The site posed a mixed chemical problem: hydrophobic side chains and strand backbone lay among acidic and basic residues, so a binder had to cover nonpolar surface without stranding a charge. The target was a cysteine-rich CPCC domain-containing protein, and the binder was a nanobody.

Target sequence: MTTGASPCIVCRNLTVGVPGNHEICPVCGWQDDGGDYRDPDRYVGGPNHVTLREARQNYEEFGASERRRVDRVRPPLPEEVAPPQEQARAPVPAPEPSWLEFIDNPEIIRAVYGEQAVPELDGVTVREICWHWEGPSVLIRFDLPAYPDAPPQEWRESRFDTAQVELRLLGAAAALEAGQDCTPVGSIVLGKGSAAPVHVTLDAPRFRARVNARSAVVRAVTGYLRNEPHEE

Starting nanobody: EVQLVESGGGLVQPGGSLRLSCTTSTSFSNVFYTGWYRQAPGKQRELVASIFDSGRTNYADSMKGRFTISRDNARNTVFLEMNNLTTEDTAVYYCNALVYYNALELEDYWGQGTQVTVSS

In silico complex, binder last:
Amino acid sequence: MTTGASPCIVCRNLTVGVPGNHEICPVCGWQDDGGDYRDPDRYVGGPNHVTLREARQNYEEFGASERRRVDRVRPPLPEEVAPPQEQARAPVPAPEPSWLEFIDNPEIIRAVYGEQAVPELDGVTVREICWHWEGPSVLIRFDLPAYPDAPPQEWRESRFDTAQVELRLLGAAAALEAGQDCTPVGSIVLGKGSAAPVHVTLDAPRFRARVNARSAVVRAVTGYLRNEPHEE
Amino acid sequence: EVQLVESGGGLVQPGGSLRLSCTTSTSFSNVFYTGWYRQAPGKQRELVASIFDSGRTNYADSMKGRFTISRDNARNTVFLEMNNLTTEDTAVYYCNALVYYNALELEDYWGQGTQVTVSS
Repeated sequence: MTTGASPCIVCRNLTVGVPGNHEICPVCGWQDDGGDYRDPDRYVGGPNHVTLREARQNYEEFGASERRRVDRVRPPLPEEVAPPQEQARAPVPAPEPSWLEFIDNPEIIRAVYGEQAVPELDGVTVREICWHWEGPSVLIRFDLPAYPDAPPQEWRESRFDTAQVELRLLGAAAALEAGQDCTPVGSIVLGKGSAAPVHVTLDAPRFRARVNARSAVVRAVTGYLRNEPHEE
Repeated sequence: EVQLVESGGGLVQPGGSLRLSCTTSTSFSNVFYTGWYRQAPGKQRELVASIFDSGRTNYADSMKGRFTISRDNARNTVFLEMNNLTTEDTAVYYCNALVYYNALELEDYWGQGTQVTVSS
């Protein structure tokens, strides 16, 4: 029914027409202002006077995201109720820590690997690191250590054996050290930085990079044939 | 090919306000990210604010509280509202967009820039 509607981040009813467009949920009163709510305990500011966690608790307690909104909300319409079984966040066991938590478009990786087989970034083969000062940004291009079990059809038809990621680090500052004869195989770790929202480390023998960034985005996931099956 | 058109720049006195607009030639359903960047003469281009298709926003630390980024999907436009401007905000402001070429690839586009000048 509500093909174009998105779930409200507070009450989860299908009441958001355009995400981040400052629409006010008619069911719970939350204004979808485009703030960064990845940490539900962080007070973001803007038109909502409470944190996301507080808004969710308030909705459960008295039916609105904030007490001042109680007289301005209504029960959800039948078409606004999220499908059973699909309703968000029946308690999913806490996932293992994942580098995807620090990526702004993690679905691009999940489209290749699925929800439960996301590869670790241990043993990546680094192909390129570029600093783009018109931006400024850092691009790290690397091969993943594990090929997906159920790759996209195009990759299967091409008989690819390697998945490559281009990780773009936006608003970035970086330090890079490389020795002679460095080995391009190493580990990439993403985490929360002290000086920036995202901190990325790349460590390999005789090679290291440290990047602080405002955002991390996967620019591309590509398949290719790395290992030639025959000699000619 | 996606085109980005910036507008709304100009001359303003310190403490004043401006609103910049960035309009894309493609539907916002394909635009993953729009960022406003700026570059003062002799300086490196820097991020000012960005907004993702999820509605999530990001601001450079020095811009928090003074600048607001928003999007209007019906008009395929991202706005940057700039308040309490100072001479340090003088720069060319550029719109950047990351647009899905397909499910596994984003393409990068830049506008031509719009000049903002803050002077008494």

Numbering ran sequentially along each chain, not by an antibody scheme. Nothing was measured at the bench; every structure and outcome was computed. Each step modified the parent, the best design so far, and only improvements were carried forward.

## Step 1

The predicted effect of T57P + Y59F on binding was null. In CDR2, Thr57 had only grazed target Gly34 and Gly35, and proline made no steady contact. Position 59 hydrogen-bonded to target Arg214 through its backbone, which phenylalanine preserved.

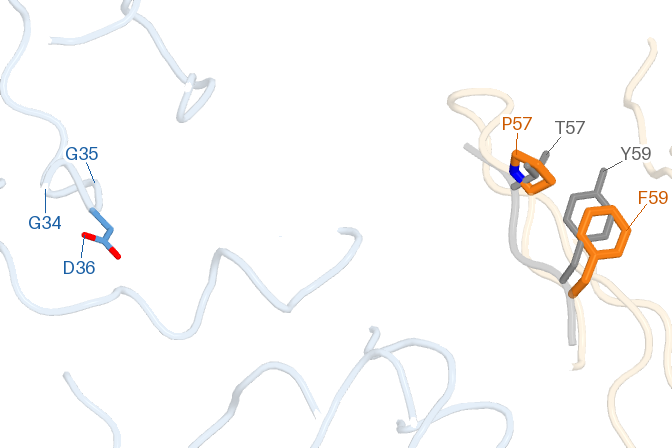
T57P + Y59F near target Gly34 and Gly35, with old side chains gray, new ones orange and target residues blue. Throughout, dashed lines are the polar contacts of just the one model drawn; the description keeps to bonds found in a majority of the models.

## Step 2

L106F rendered the modelled binder far less sticky. This CDR3 position kept its packing and backbone pairing with target Arg219 but lost another hydrogen bond to it, while binder Trp110 left target Gly135. The rigid ring may have fitted poorly here.

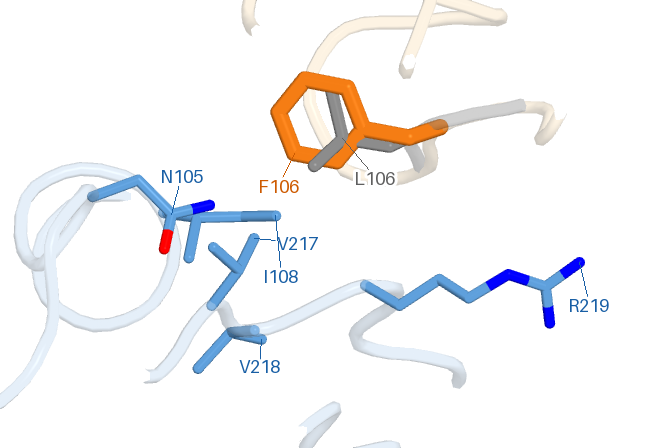
L106F beside target Val217, Val218 and Arg219.

## Step 3

Judged against the parent, G55F + Y100S greatly diminished predicted binding. Both positions, in CDR2 and CDR3 respectively, went from marginal contact to nothing steady. The pose shifted, and losses included binder Glu105's salt bridge to target Arg219. Neither substitution could be blamed alone.

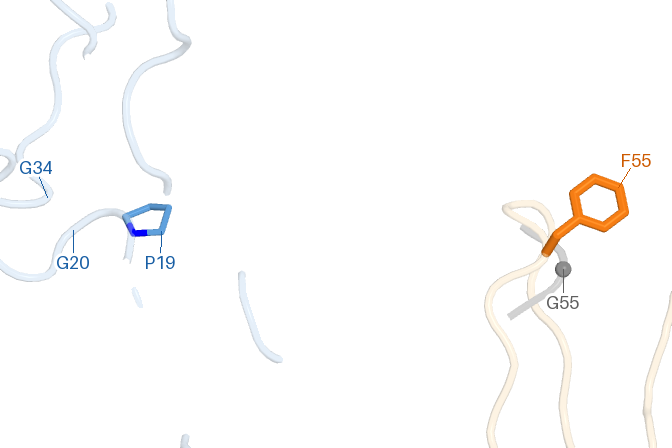
G55F near target Pro19, Gly20 and Gly34.

## Step 4

With F32I, the design was predicted to rank above the parent, and replaced it. In CDR1, Phe32 had rested against target Asp104, Asn105 and Val217; isoleucine retained only Asn105. The nanobody resettled, losing contacts including its Glu105 salt bridge, while framework Arg45 and Leu47 gained backbone hydrogen bonds with target Gly135. The smaller side chain perhaps allowed better seating.

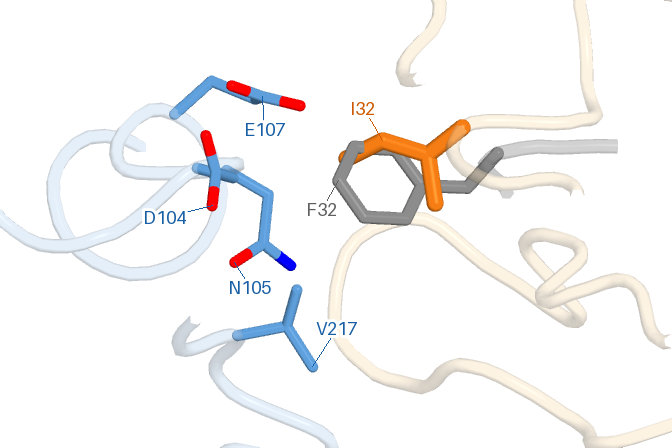
F32I beside target Asp104, Asn105 and Val217.

## Step 5

N58F + L104F, against the target: a predicted regression from the parent. CDR2 position 58 still leaned on target Arg214, but binder Tyr59 lost its hydrogen bond there. In CDR3, Phe104 kept target Val112 and traded Trp155 for Ala111 and Pro152, so broader contact brought no net benefit.

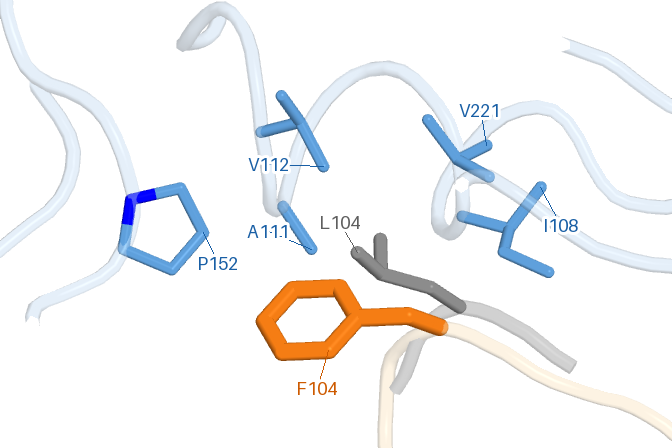
L104F near target Ala111, Val112 and Pro152, with the old binder laid onto the new pose.

## Step 6

The computed effect of F52K + E105V on binding was unfavorable. CDR2 Phe52 had covered target Asp104, Ser215 and Val217; lysine held only Asp104, adding a hydrogen bond to its backbone. CDR3 Val105 loosened contact with target Ala220. Lost packing plausibly outweighed the new bond.

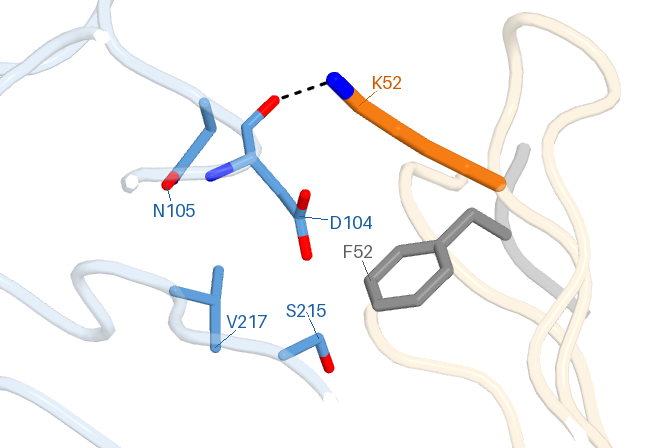
F52K beside target Asp104, Ser215 and Val217.

## Step 7

F52M + L98W made the modelled binder less sticky. Met52 gave up target Ser215, while CDR3 Trp98 pressed against target Arg168, Leu170 and Val217, which leucine had merely brushed. The framework's backbone bonds to target Gly135 disappeared, suggesting that added bulk disturbed its seating.

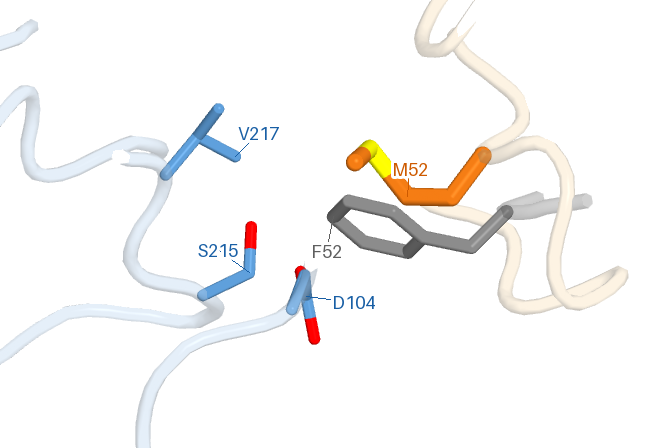
F52M beside target Asp104, Ser215 and Val217.

## Step 8

Relative to the parent, Y100M + L104W sharply diminished predicted binding. Binder Tyr100 had hydrogen-bonded to target Glu107, and binder Leu104 had nestled against target Val112 and Trp155. The variant could not be placed reliably, leaving no new contacts to explain the result.

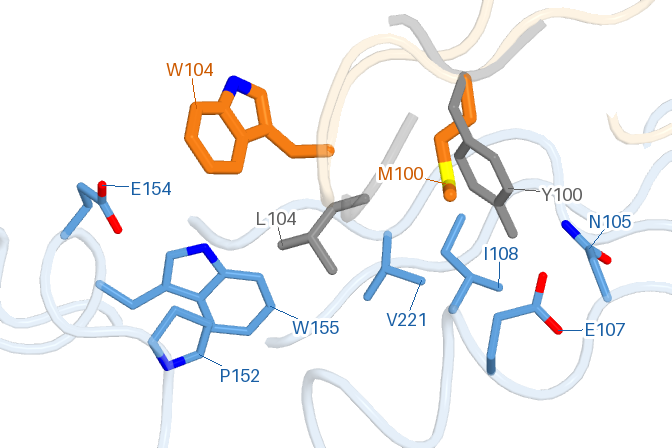
Y100M + L104W laid onto the earlier pose, near target Glu107 and Trp155.

## Step 9

With Y33I + Y100Q, the binder was predicted to rank far below the parent. CDR1 position 33 moved its packing from target Leu170 to Val217, which binder Phe52 released. Gln100, although polar, did not retain tyrosine's hydrogen bond to target Glu107. Either change could have mattered.

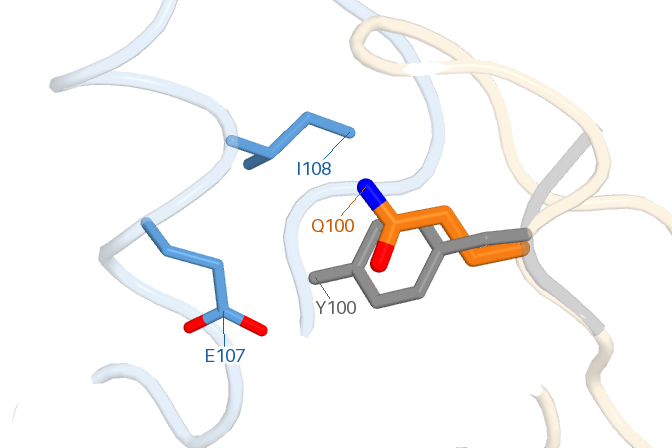
Y100Q near target Glu107 and Ile108, with the old binder laid onto the new pose.

## Step 10

I32V + E105R, against the target: a predicted improvement, and the new parent. Val32 only skimmed target Asn105. Arg105 kept glutamate's contact with target Ala220 and added a hydrogen bond to Thr222, while binder Tyr100 settled against target Glu107. Arginine's reach and donor groups offered a plausible explanation, though the substitutions were not separated.

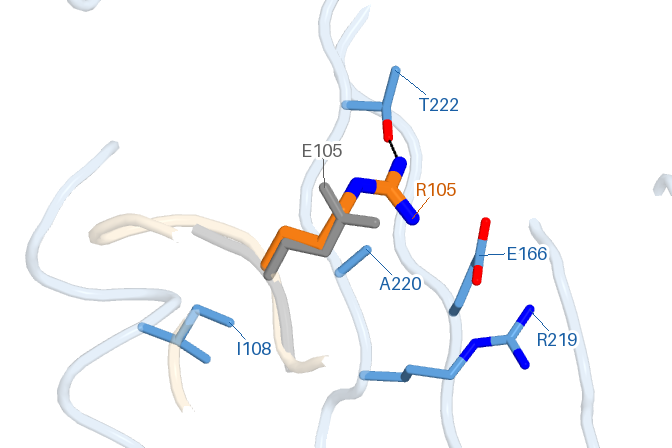
E105R near target Glu166, Arg219, Ala220 and Thr222.

## Step 11

The predicted effect of T34V + L98A on binding was favorable, and both were kept. CDR1 position 34 made no steady target contact before or after, and position 98 remained marginal. Binder Tyr33, however, gained a hydrogen bond to target Arg168 and packing against Val217, and framework Gln44 regained target Trp133. The benefit appeared indirect, perhaps through room for neighbors to settle.

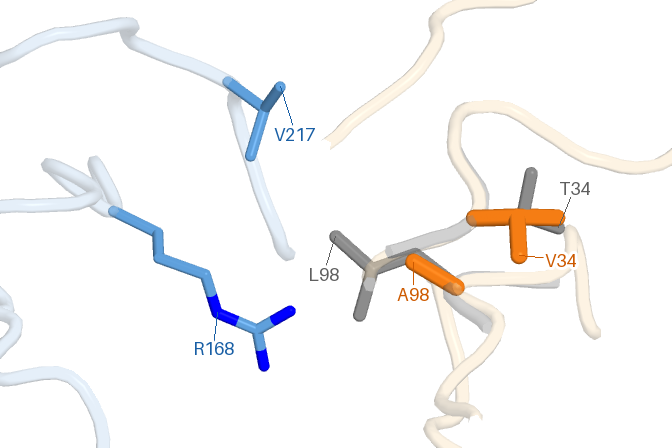
T34V + L98A with target Arg168 and Val217.

## Step 12

N58I + L106Y left the modelled binder no more or less sticky. Ile58 stayed against target Arg214. Tyr106 kept its backbone pairing with target Arg219 and spread onto Val217 and Val218. Binder Arg105 drew near target Arg219, and repulsion may have offset the extra packing.

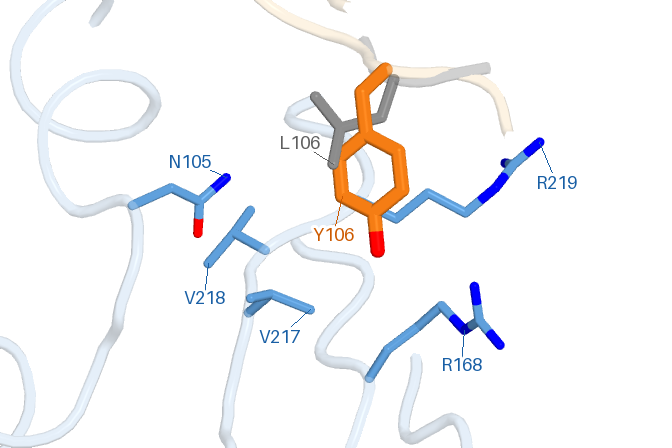
L106Y beside target Val217, Val218 and Arg219.

## Step 13

Judged against the parent, R56K conferred no change in predicted binding. Lysine preserved the CDR2 salt bridge to target Asp104 and added packing there, suggesting that either cation served.

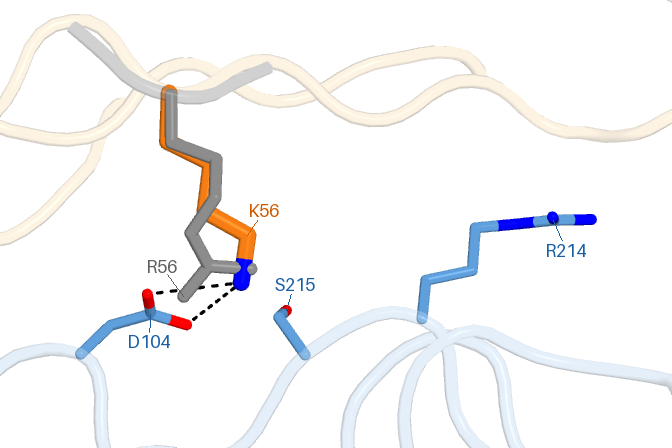
R56K near target Asp104, with the old binder laid onto the new pose.

## Step 14

With F52Y + L104V, the binder was expected to rank alongside the parent. Tyr52 added a hydrogen bond to target Ser215. The shorter Val104 lost target Val112 and Trp155 but kept its backbone bond with Val221. Gain and loss may have cancelled.

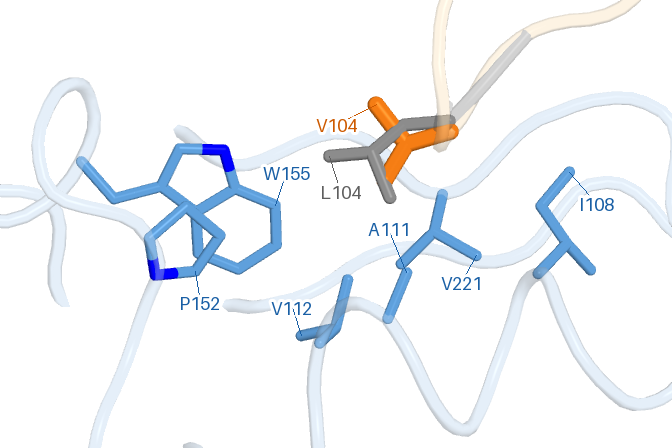
L104V near target Val112, Trp155 and Val221.

## Step 15

Y100N + R105F, against the target: a large predicted regression. Tyr100 had hydrogen-bonded to target Asn105 and Glu107 and lain against Glu107 and Ile108; the shorter asparagine held none of them. Phe105 kept target Ala220 but had no side-chain donor for Thr222. The pose shifted, and binder Leu104 left target Val112.

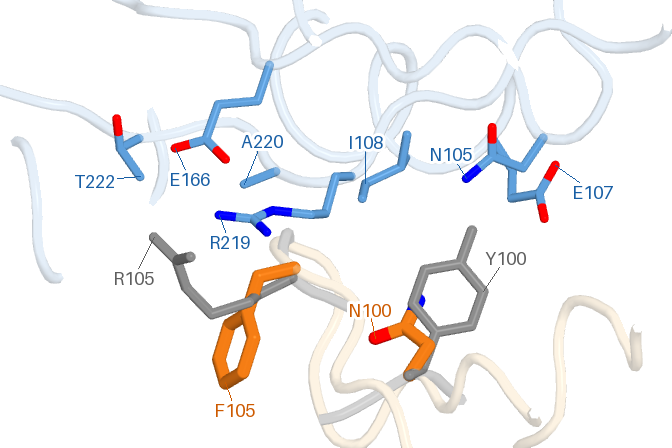
Y100N + R105F near target Glu107, Ile108, Ala220 and Thr222.

## Step 16

The computed effect of F52Y + R105W on binding was strongly unfavorable. Tyr52 again bonded to target Ser215, while Trp105 touched target Thr222 without arginine's hydrogen bond. Binder Tyr33 lost its bond to target Arg168, and framework packing thinned. Because F52Y had been tolerated in step 14, tryptophan was the likelier cause.

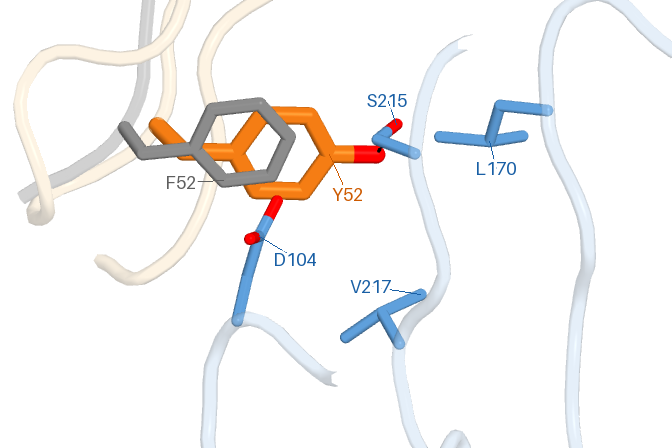
F52Y beside target Asp104, Ser215 and Val217.

## The resulting design

The best design came from step 11. It differed from the start by F32V + T34V + L98A + E105R and was predicted to bind far better, with a confidently modelled interface.

Final sequence: EVQLVESGGGLVQPGGSLRLSCTTSTSFSNVVYVGWYRQAPGKQRELVASIFDSGRTNYADSMKGRFTISRDNARNTVFLEMNNLTTEDTAVYYCNAAVYYNALRLEDYWGQGTQVTVSS

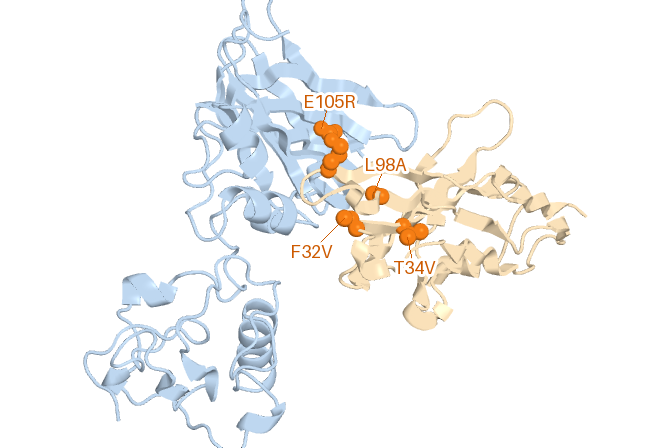
The final complex, with the target pale blue, the binder pale orange and side chains differing from the start as orange spheres.

## What the target favored

The predictions favored a CDR3 that paired its backbone, at positions 104 and 106, with target Val221 and Arg219. Leucine suited both positions, with Leu104 reaching target Val112 and Trp155. Position 105 did best with a long hydrogen-bond donor, arginine, facing target Thr222. Tyr100 supplied a ring and a hydroxyl near target Glu107; every step replacing it fared far worse, though always alongside another substitution.

Elsewhere, the models favored binder Tyr33 against target Arg168 and Leu170, an aromatic ring at 52, a cation at 56 facing target Asp104, and small aliphatic residues at 32 and 98. Binder Asp61 and Asp108 paired with target Arg214 and Arg168, and framework Arg45 and Leu47 bonded to target Gly135, though these four binder positions were never varied.

The predictions argued against phenylalanine at 106 and, on the evidence of paired substitutions only, against large aromatics at 98, 104 or 105. Extra local contact seldom helped when hydrogen bonds were lost elsewhere.